Antibody Fv design against ribosomal protein bS16

The target was bS16, a protein of the small subunit of the bacterial ribosome. Its site consisted mostly of strands and adjoining loops, mixing exposed backbone, small hydrophobic patches and charges of both signs.

Target sequence: MVSIKLARTGTKHQAHYRFVVLDRKKPTNGAVIETLGYYDPNPKEPKIEVSEERVAYWLGLGAQPTDSVRNLLKHNGIWQRFVASQVAK

Starting Fv: VH: QVQLVQSGPEVKKPGASVKVSCKASGYTFTDHEISWVRQAPGQGLEWLGWINPNLGRENYAQKFQGRVTMTTDTSTSTASMELRSLRSDDTAVYYCARIQLIPIKHVPGIVVEVLDPWGQGTLVTVSS VL: DIQMTQSPVSLSASVGDRVTITCRASQSIGKNLNWYQQKPGRAPKLLIYYFSNLHTGGPSRFSGRGSETEFSLTISSLQPEDFATYYCQQSLYSSYTFGQGTKLEIK

Computed backbone of the complex, before any changes:
């Protein structure tokens, strides 16, 4: 099953993240399928830069976001817009 | 087979610009950033920056801010790097390389960024 | 900027020798260090990622160790095809810097 995760690219004291798509069944040999965006929580106004189109594509295929990813998508409105788009179908 | 094929050699005069292209094949072009690295004759490797073909996000090395522009064309799976205001010390082989992301099994949430594969390189000569 | 300093800059050795190349970071990079091998006239090739992981198909005589600011690459028994230039590279914060390289030459 495919998941959407935050992958840390910085230190724990200055964390930076990527939004990545992974196959949960093959973490050892599975390369990251796709980078959906970047997250920098360090500034006073944290920077979230993610492709809404690519997020919607993977969510529509049943990709499972982690709790952290879901919360960030809720805070920037992408989650709500995706849910609304599924009802309109 | 993943492959990056670069444009041919360039000869330029100081003050000119150069654009080097890198055509990708064997993978989904929009899934990975393309990085640019150069190597002056007899010298080491110097990173110029990378571009995300999906988001359009660039990340340039500080030394090249203001002189470099990276672009992508997803319809042709091609990344390009333009270096402006050329000087003789810009003479180098310019490489494109795909950024591959490798999850580390025993450290949850860690994904390593590596340059794999590399293009064959493009010699840019800047001489008066 | 995170500077990467390799030593030695060049090294002469014989086939069968054990050689060690070191790489030092100007600040802690955790374990976010990769090693590349470059033969003359060729593009660099990924050799080791995340300080100690040998890239697929790489010879088992190559090993890496270290953390934070101090790293090393060891070749346990040098082979003729190992004469090349070796570069360390940090990837912290998705901004990359390379060491200046270590040229390994036949004695």
């Amino acid at each position: 099953m495919v998941s959407i995760k935050l992958a840390r690219t910085g230190t724990k004291h200055q964390a930076h993240y990527r939004f990545v798509v992974l196959d949960r069944k093959k973490p050892t040999n599975g390369a990251v399928i796709e980078t959906l965006g970047y997250y920098d929580p360090n500034p006073k106004e944290p920077k979230i830069e993610v492709s809404e189109e690519r997020v919607a594509y993977w969510l529509g295929l049943g990709a499972q976001p982690t709790d952290s990813v879901r919360n960030l998508l809720k805070h920037n409105g992408i989650w709500q817009r995706f849910v609304a788009s599924q009802v309109a179908k | 087979q993943v492959q990056l094929v670069q444009s041919g050699p360039e000869v330029k005069k100081p003050g000119a610009s150069v654009k080097v292209s890198c055509k990708a094949s064997g993978y989904t072009f929009t899934d990975h950033e393309i990085s640019w690295v150069r190597q002056a004759p007899g010298q080491g490797l110097e990173w110029l920056g990378w571009i995300n073909p999906n988001l359009g996000r660039e990340n340039y090395a500080q030394k090249f801010q203001g002189r470099v522009t990276m672009t992508t064309d997803t319809s042709t799976s091609t990344a390009s790097m333009e270096l402006r205001s050329l000087r003789s010390d810009d003479t180098a082989v310019y490489y494109c390389a795909r950024i591959q992301l490798i999850p580390i099994k025993h450290v949850p949430g860690i994904v390593v960024e590596v340059l794999d594969p590399w293009g064959q390189g493009t010699l840019v000569t800047v001489s008066s | 900027d995170i500077q990467m300093t390799q030593s030695p800059v060049s090294l002469s050795a014989s086939v069968g020798d054990r050689v060690t190349i070191t790489c030092r970071a100007s600040q802690s990079i955790g374990k976010n260090l990769n090693w590349y091998q470059q033969k003359p006239g060729r593009a660099p090739k990924l050799l080791i990622y995340y300080f100690s992981n040998l890239h697929t198909g790489g010879p088992s005589r190559f090993s890496g160790r270290g953390s934070e600011t101090e790293f090393s690459l060891t070749i346990s028994s040098l082979q003729p095809e190992d004469f090349a230039t070796y570069y360390c590279q940090q990837s912290l914060y998705s901004s990359y810097t390379f060491g200046q390289g270590t040229k390994l030459e036949i004695k």

Binder residues carry H: for the heavy chain or L: for the light chain, numbered sequentially along each; unprefixed residues are the target's. None of these binders was made or assayed, and all structures and binding outcomes were computed.

In the starting model, which was the first baseline, H:E33 and H:E113 formed salt bridges with R18. CDR-H2 gathered around Y38, CDR-H3 lay against A7, L22 and V32, and CDR-L3 met the stretch from T9 to H16.

1. Assessed H:P103F, H:E113G and L:L92Y; the mutant was predicted to fall far short of the baseline. H:P103 had rested on L22 and G30 to V32, H:E113 had paired with R18, and L:L92 had touched G10 and T11. The mutant could not be placed reliably, so its contacts were unknown. Removing an acidic partner of R18 was one plausible cause.

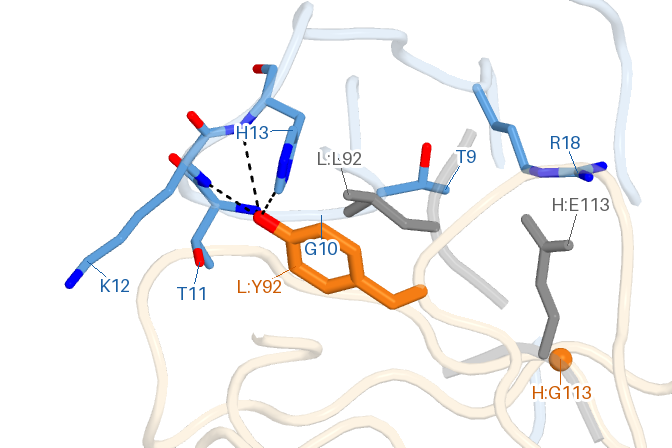
L:L92Y and H:E113G near T9 to H13 and R18, with old side chains gray, new ones orange and target residues blue. Each close-up shows one of several predicted models, with close polar atoms joined by dashes; a bond that most other predictions lack is treated as absent in the text.

2. What H:R57W, H:K105Y and L:L92I produced was weaker predicted binding. H:R57 had lain against Y38 and formed a salt bridge with E49, while H:K105 had touched T28 and L:L92 had met G10 and T11. No dependable pose emerged. Tryptophan cannot supply the charge that complemented E49, which may have contributed.

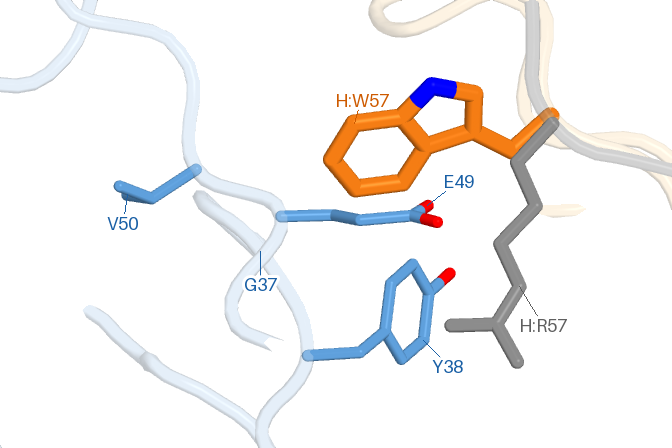
H:R57W beside G37, Y38, E49 and V50.

3. With H:L55T, H:R57M and H:V111S swapped in, the Fv ended up a much weaker binder in the model. H:L55 had covered Y38 and S51, H:R57 had paired with E49, and H:V111 had sat against A7 and V32. The new arrangement was uncertain, but polar side chains at these packing positions and a neutral one opposite E49 probably suited the surface poorly.

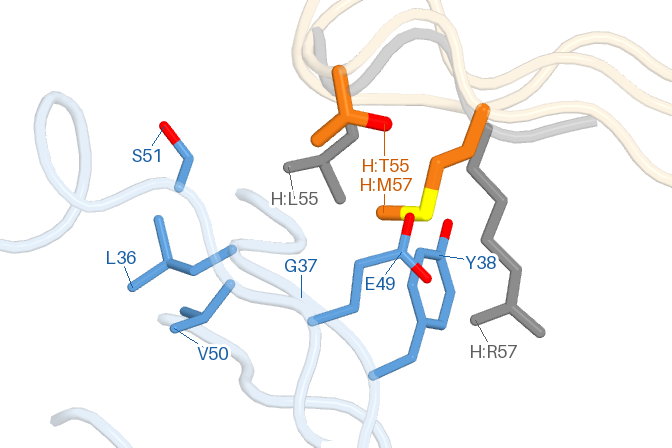
H:L55T and H:R57M laid onto the baseline pose, near Y38, E49 and S51.

4. Assessed H:L55F, H:V111I and H:E113W; the mutant greatly underperformed the baseline in the prediction. With no trustworthy pose, the fate of the old contacts at Y38, S51, A7, V32 and R18 could not be read. Every replacement added bulk, and H:E113W also removed a charge facing R18, so crowding and lost attraction were both possible.

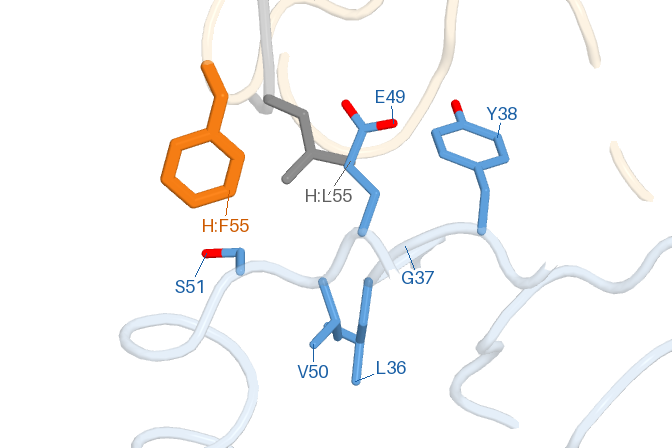
H:L55F overlaid on the baseline pose, beside Y38 and E49 to S51.

5. H:D31S, H:E33D and H:L101I together produced much tighter predicted binding. In CDR-H1, H:D31 had held a negative charge close to E34; serine still touched E34 and gained a backbone hydrogen bond with T35. H:D33 kept the salt bridge to R18 and hydrogen bond to Y38, and H:I101 kept the packing on R18 and V32 and the backbone bond to V32. Elsewhere H:L55 reached E49 and H:P103 left G30. Relief of repulsion was a likely explanation, though no replacement was tested alone. All three were carried into the new baseline.

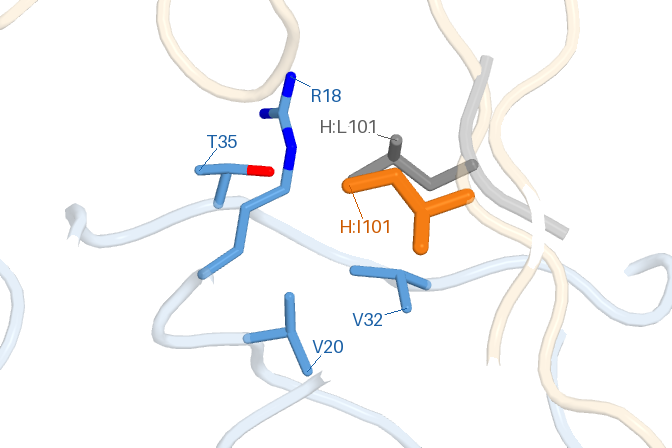
H:L101I among R18, V20, V32 and T35.

6. Swapping H:I99M, H:I101E and H:G109R into CDR-H3 left a far weaker predicted binder. H:I101 had packed against R18 and V32, whereas H:I99 had only grazed R18, and H:G109 the strand from L6 to R8. The model settled on no clear pose. A carboxylate against hydrophobic V32, or an arginine near R8, may have been unfavorable.

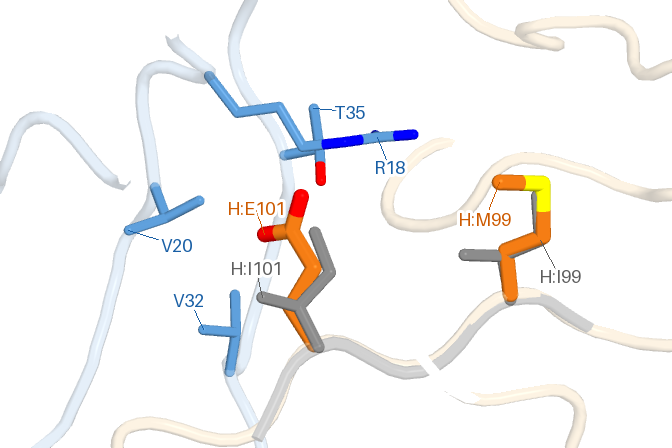
H:I101E and H:I99M laid onto the baseline pose, near R18, V20, V32 and T35.

7. Assessed H:S31K, H:N54G and H:P103F; computed binding was far below the baseline's. H:K31 still touched E34 but lost the T35 backbone bond and brought a positive charge near R54. H:G54 gave up the hydrogen bond to S51. H:F103 kept L22, trading A31 and V32 for a backbone bond with G30. H:K105 and L:N53 gained hydrogen bonds to N29, while L:Y93 lost its bonds to T9 and T11. The gains apparently did not offset the losses and the new repulsion.

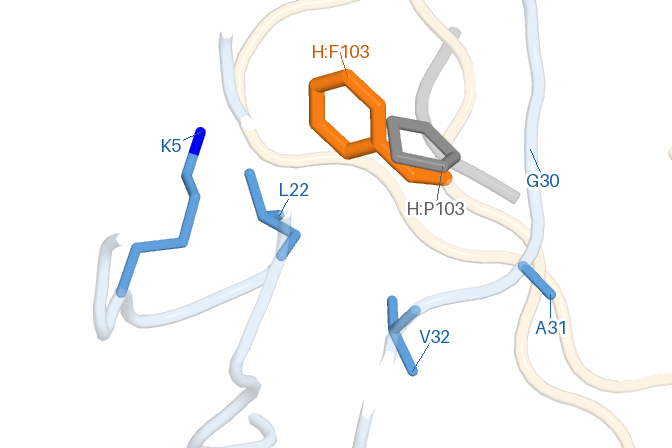
H:P103F near K5, L22 and G30 to V32.

8. What H:D33E, H:R57L and L:Y93E produced was a large drop in predicted affinity. H:E33 kept its links to R18 and Y38. H:L57 still lay against Y38 and E49, but without the salt bridge. L:Y93 had hydrogen-bonded to T9 and T11 and touched G10 and Q14; glutamate there made no lasting contact. The losses in CDR-H2 and CDR-L3 seemed likelier causes than the return to H:E33.

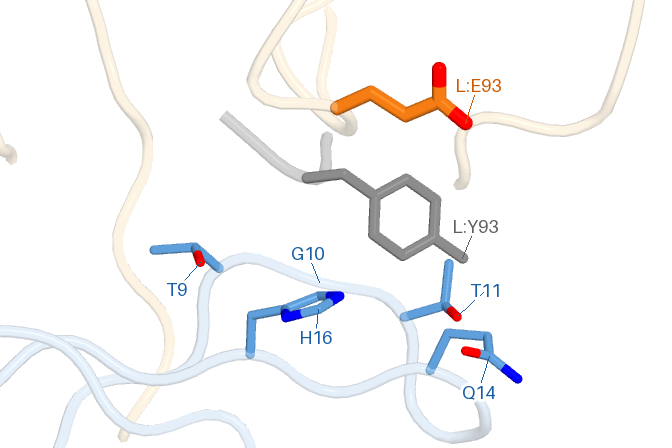
L:Y93E beside T9, G10, T11, Q14 and H16.

9. With H:N52I, H:L55F and L:Y93F in place, the Fv was modelled as a much weaker binder. H:I52 touched Y38 without the former hydrogen bond, and H:F55 kept E49 to S51 but left Y38. H:D33 and H:W50 also lost their hold on Y38, and H:N54 its bond to S51. L:F93 rested on Q14 and H16, no longer bonded to T9 or T11. The pattern suggested that greasier side chains had disturbed a closely fitted network around Y38.

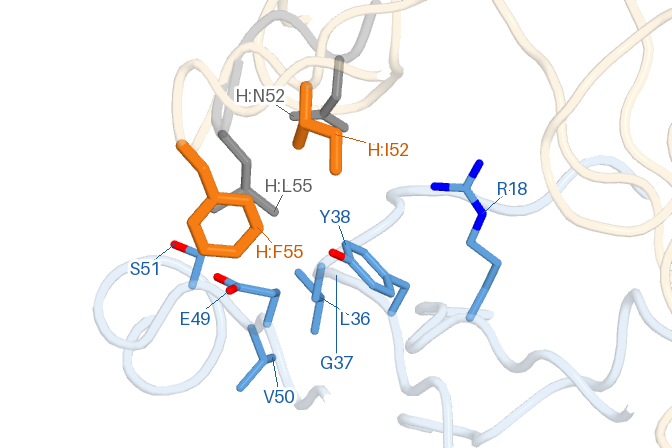
H:L55F and H:N52I near R18, Y38 and E49 to S51.

10. Assessed H:D33R, H:L55A and H:E113Q; the mutant was predicted to trail the baseline by a wide margin. H:D33 and H:E113 had both paired with R18, and H:L55 had spanned Y38 and E49 to S51. No reliable complex was obtained. Reversing one charge and neutralizing the other probably made the surface inhospitable to R18, while alanine offered less packing.

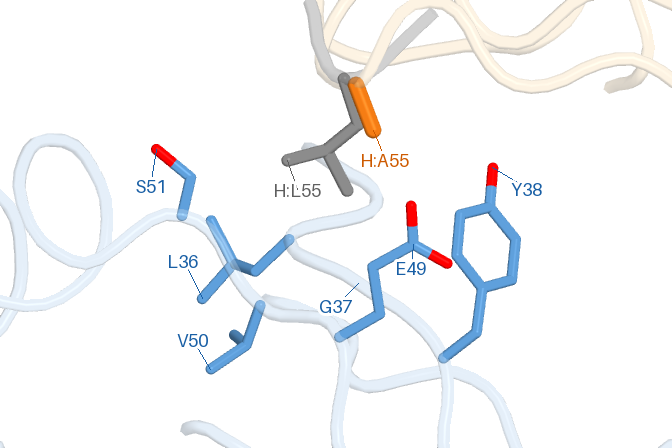
H:L55A overlaid on the baseline pose, beside Y38 and E49 to S51.

11. What H:I102F, L:Y49W and L:L92W produced was tighter predicted binding. H:I102 had made no steady contact, whereas phenylalanine reached A31. L:L92 had touched G10 and T11; tryptophan lay against T9 and G10 and made a backbone hydrogen bond with G10. The framework residue L:49 stayed out of steady contact. H:R57 gained a salt bridge with D40, L:S94 met H16, H:P103 shifted from A31 to G30, and L:Y93 let go of T9 and G10. Broad rings may have covered these small loop residues better, although their separate effects were unresolved. This mutant became the baseline, with all three replacements kept.

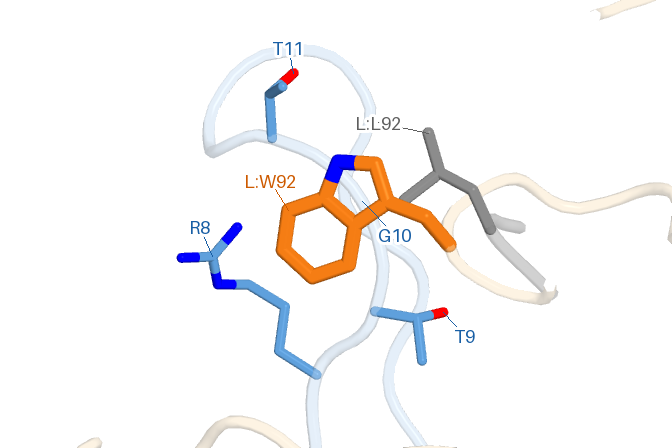
L:L92W against R8, T9, G10 and T11.

12. Swapping in H:S31G, H:V111N and H:E113Q gave a far weaker binder by prediction. H:S31 had engaged E34 and T35, H:V111 had touched A7 and bonded to the R8 backbone, and H:E113 had met T9 and R18. The mutant's placement was unresolved. Glutamine resembles glutamate in shape but cannot form its salt bridge, which may have mattered alongside the polar asparagine at A7.

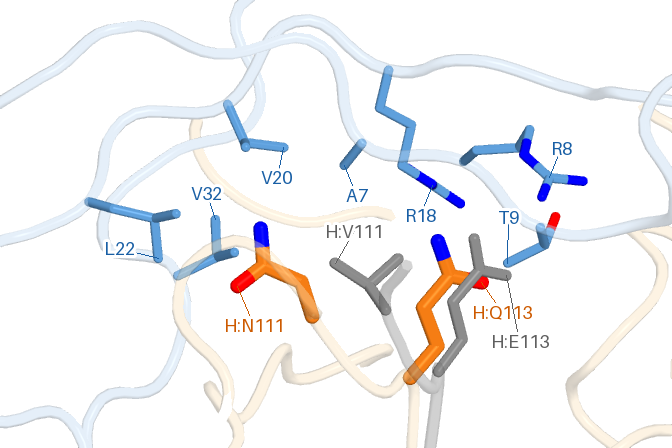
H:V111N and H:E113Q laid onto the baseline pose, near A7 to T9, R18 and V32.

13. Assessed H:S31N, H:G109A and L:Y96T; the mutant underperformed the baseline in the model. H:N31 retained the E34 and T35 contacts and added a hydrogen bond to the I33 backbone. H:A109 preserved the backbone bond with R8, and L:T96 lost only a glancing touch on R18. These contacts did not explain the decline.

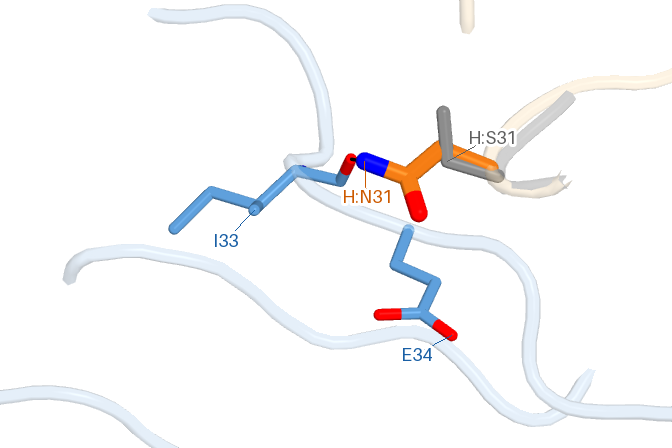
H:S31N beside I33 and E34.

14. H:S31Y, H:N52S and H:G109A produced much weaker computed binding. H:Y31 held E34 and T35 and added a hydrogen bond to R54, H:S52 still bonded to Y38, and H:A109 still bonded to R8. Elsewhere H:N54 lost S51 and H:R57 stopped packing against E49, while CDR-H3 picked up K5 and T28. A looser CDR-H2 was a possible cause, but the size of the drop was not evident from the contacts.

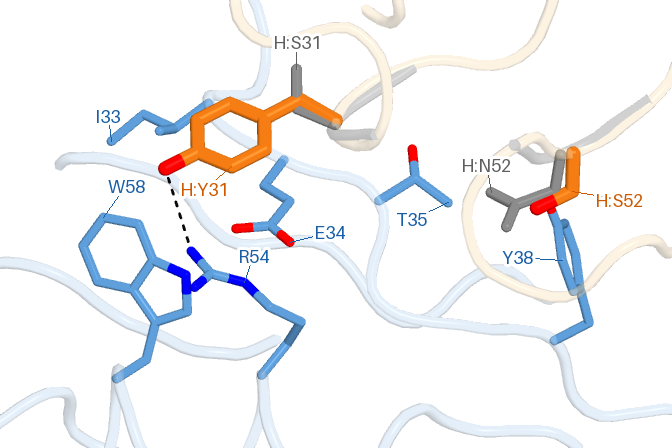
H:S31Y and H:N52S near E34, T35, Y38 and R54.

15. Once H:D33Q, H:P103F and H:G109Q were swapped in, the Fv was expected to bind far more weakly. H:D33 had linked R18 and Y38, H:P103 had rested on L22 and G30, and H:G109 had bonded to the R8 backbone. No convincing pose remained. Besides the lost charge, replacing proline and glycine may have changed the shape of CDR-H3.

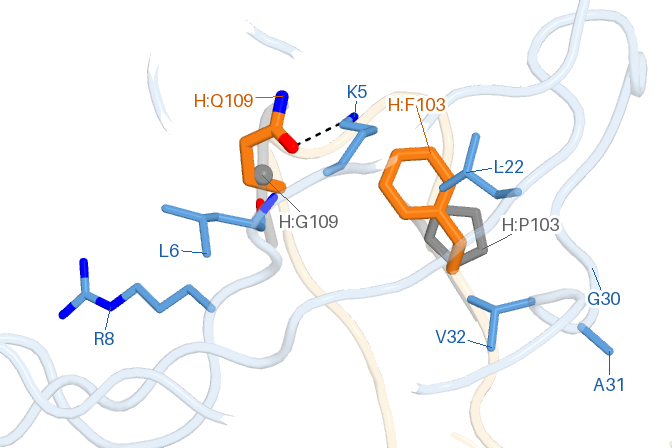
H:P103F and H:G109Q overlaid on the baseline pose, near R8, L22 and G30 to V32.

16. Assessed H:F102L, H:E113D and L:Y93F; predicted performance was far beneath the baseline's. H:L102 still touched A31, and the shorter H:D113 kept the R18 salt bridge but lost T9. L:F93 packed against H16, where tyrosine had only brushed T11 and Q14. H:R57 lost D40, H:P103 lost L22, and L:W92 exchanged T9 for T11. These conservative replacements seemed to have shifted the fit across the site.

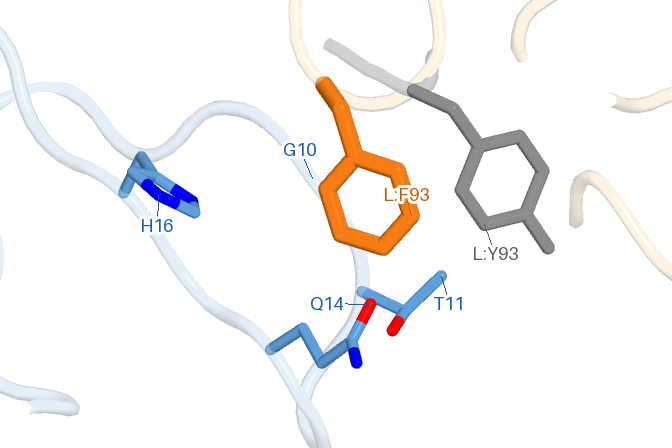
L:Y93F beside G10, T11, Q14 and H16.

17. What H:I99E, H:Q100Y and H:I110D produced was much weaker predicted binding. H:E99 turned a marginal contact with R18 into a salt bridge, H:D110 added one to the existing contact with R8, and H:Y100 stayed on A31. However, H:R57 lost D40, L:W92 lost T9 and L:S94 lost H16. The new ion pairs perhaps failed to repay those losses and the cost of stripping water from the acids.

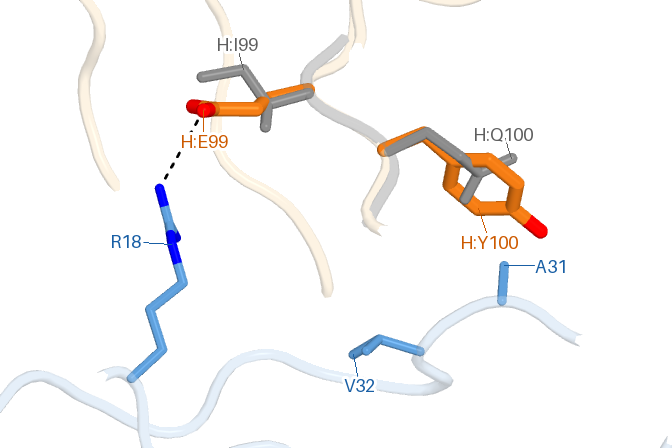
H:Q100Y and H:I99E near R18, A31 and V32.

18. With H:S31D, H:R57Y and H:E113N swapped in, the Fv ended up a far weaker predicted binder. H:S31 had lain against E34, H:R57 had paired with D40 and E49, and H:E113 with R18. The mutant could not be positioned with confidence. Returning an acid beside E34 while removing complementary charges probably spoiled the electrostatic match.

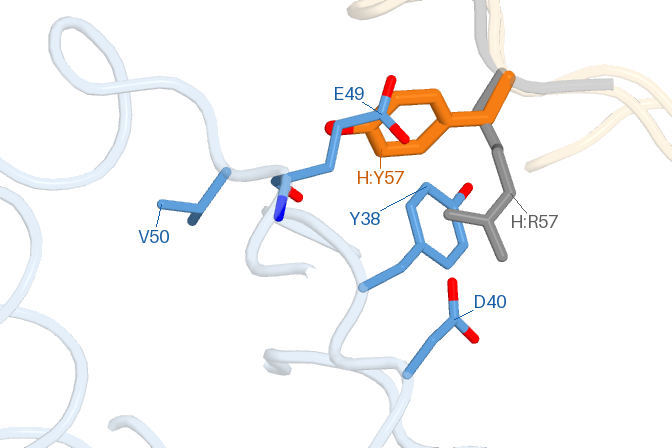
H:R57Y laid onto the baseline pose, beside Y38, D40, E49 and V50.

The best design overall was mutant 11, carrying H:D31S, H:E33D, H:L101I, H:I102F, L:Y49W and L:L92W. It was predicted to bind far better than the starting Fv, and its interface was modelled with confidence.

Final Fv: VH: QVQLVQSGPEVKKPGASVKVSCKASGYTFTSHDISWVRQAPGQGLEWLGWINPNLGRENYAQKFQGRVTMTTDTSTSTASMELRSLRSDDTAVYYCARIQIFPIKHVPGIVVEVLDPWGQGTLVTVSS VL: DIQMTQSPVSLSASVGDRVTITCRASQSIGKNLNWYQQKPGRAPKLLIWYFSNLHTGGPSRFSGRGSETEFSLTISSLQPEDFATYYCQQSWYSSYTFGQGTKLEIK

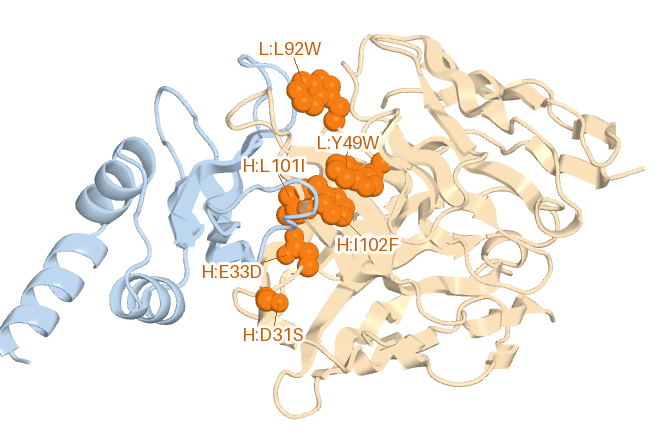
The whole final complex, with the target pale blue, the binder pale orange and side chains that differ from the start as orange spheres.

Because replacements always came in groups, preferences at single positions remained inferences. The predictions most consistently favored acids facing R18, with aspartate at H:33 and glutamate at H:113 in the best design; every mutant lacking an acid at either position lost a reliable pose. Around Y38 they favored an intact CDR-H2: H:W50 and H:L55 for packing, H:N52 and H:N54 for hydrogen bonds to Y38 and S51, and a positive H:R57 opposite D40 and E49. Beside E34, they favored a small, neutral serine at H:31.

In CDR-H3, the favored side chains were nonpolar: H:I101, H:F102, H:P103 and H:V111 over V32, A31, L22 and A7, with glycine at H:109 along the R8 backbone. In the light chain, the predictions favored tryptophan at L:92 against T9 and G10, with tyrosine retained at L:93. They disfavored combinations that put charge or bulk at H:31, phenylalanine at H:55 or H:103, or additional acids in place of CDR-H3's isoleucines, even where a new hydrogen bond or salt bridge appeared.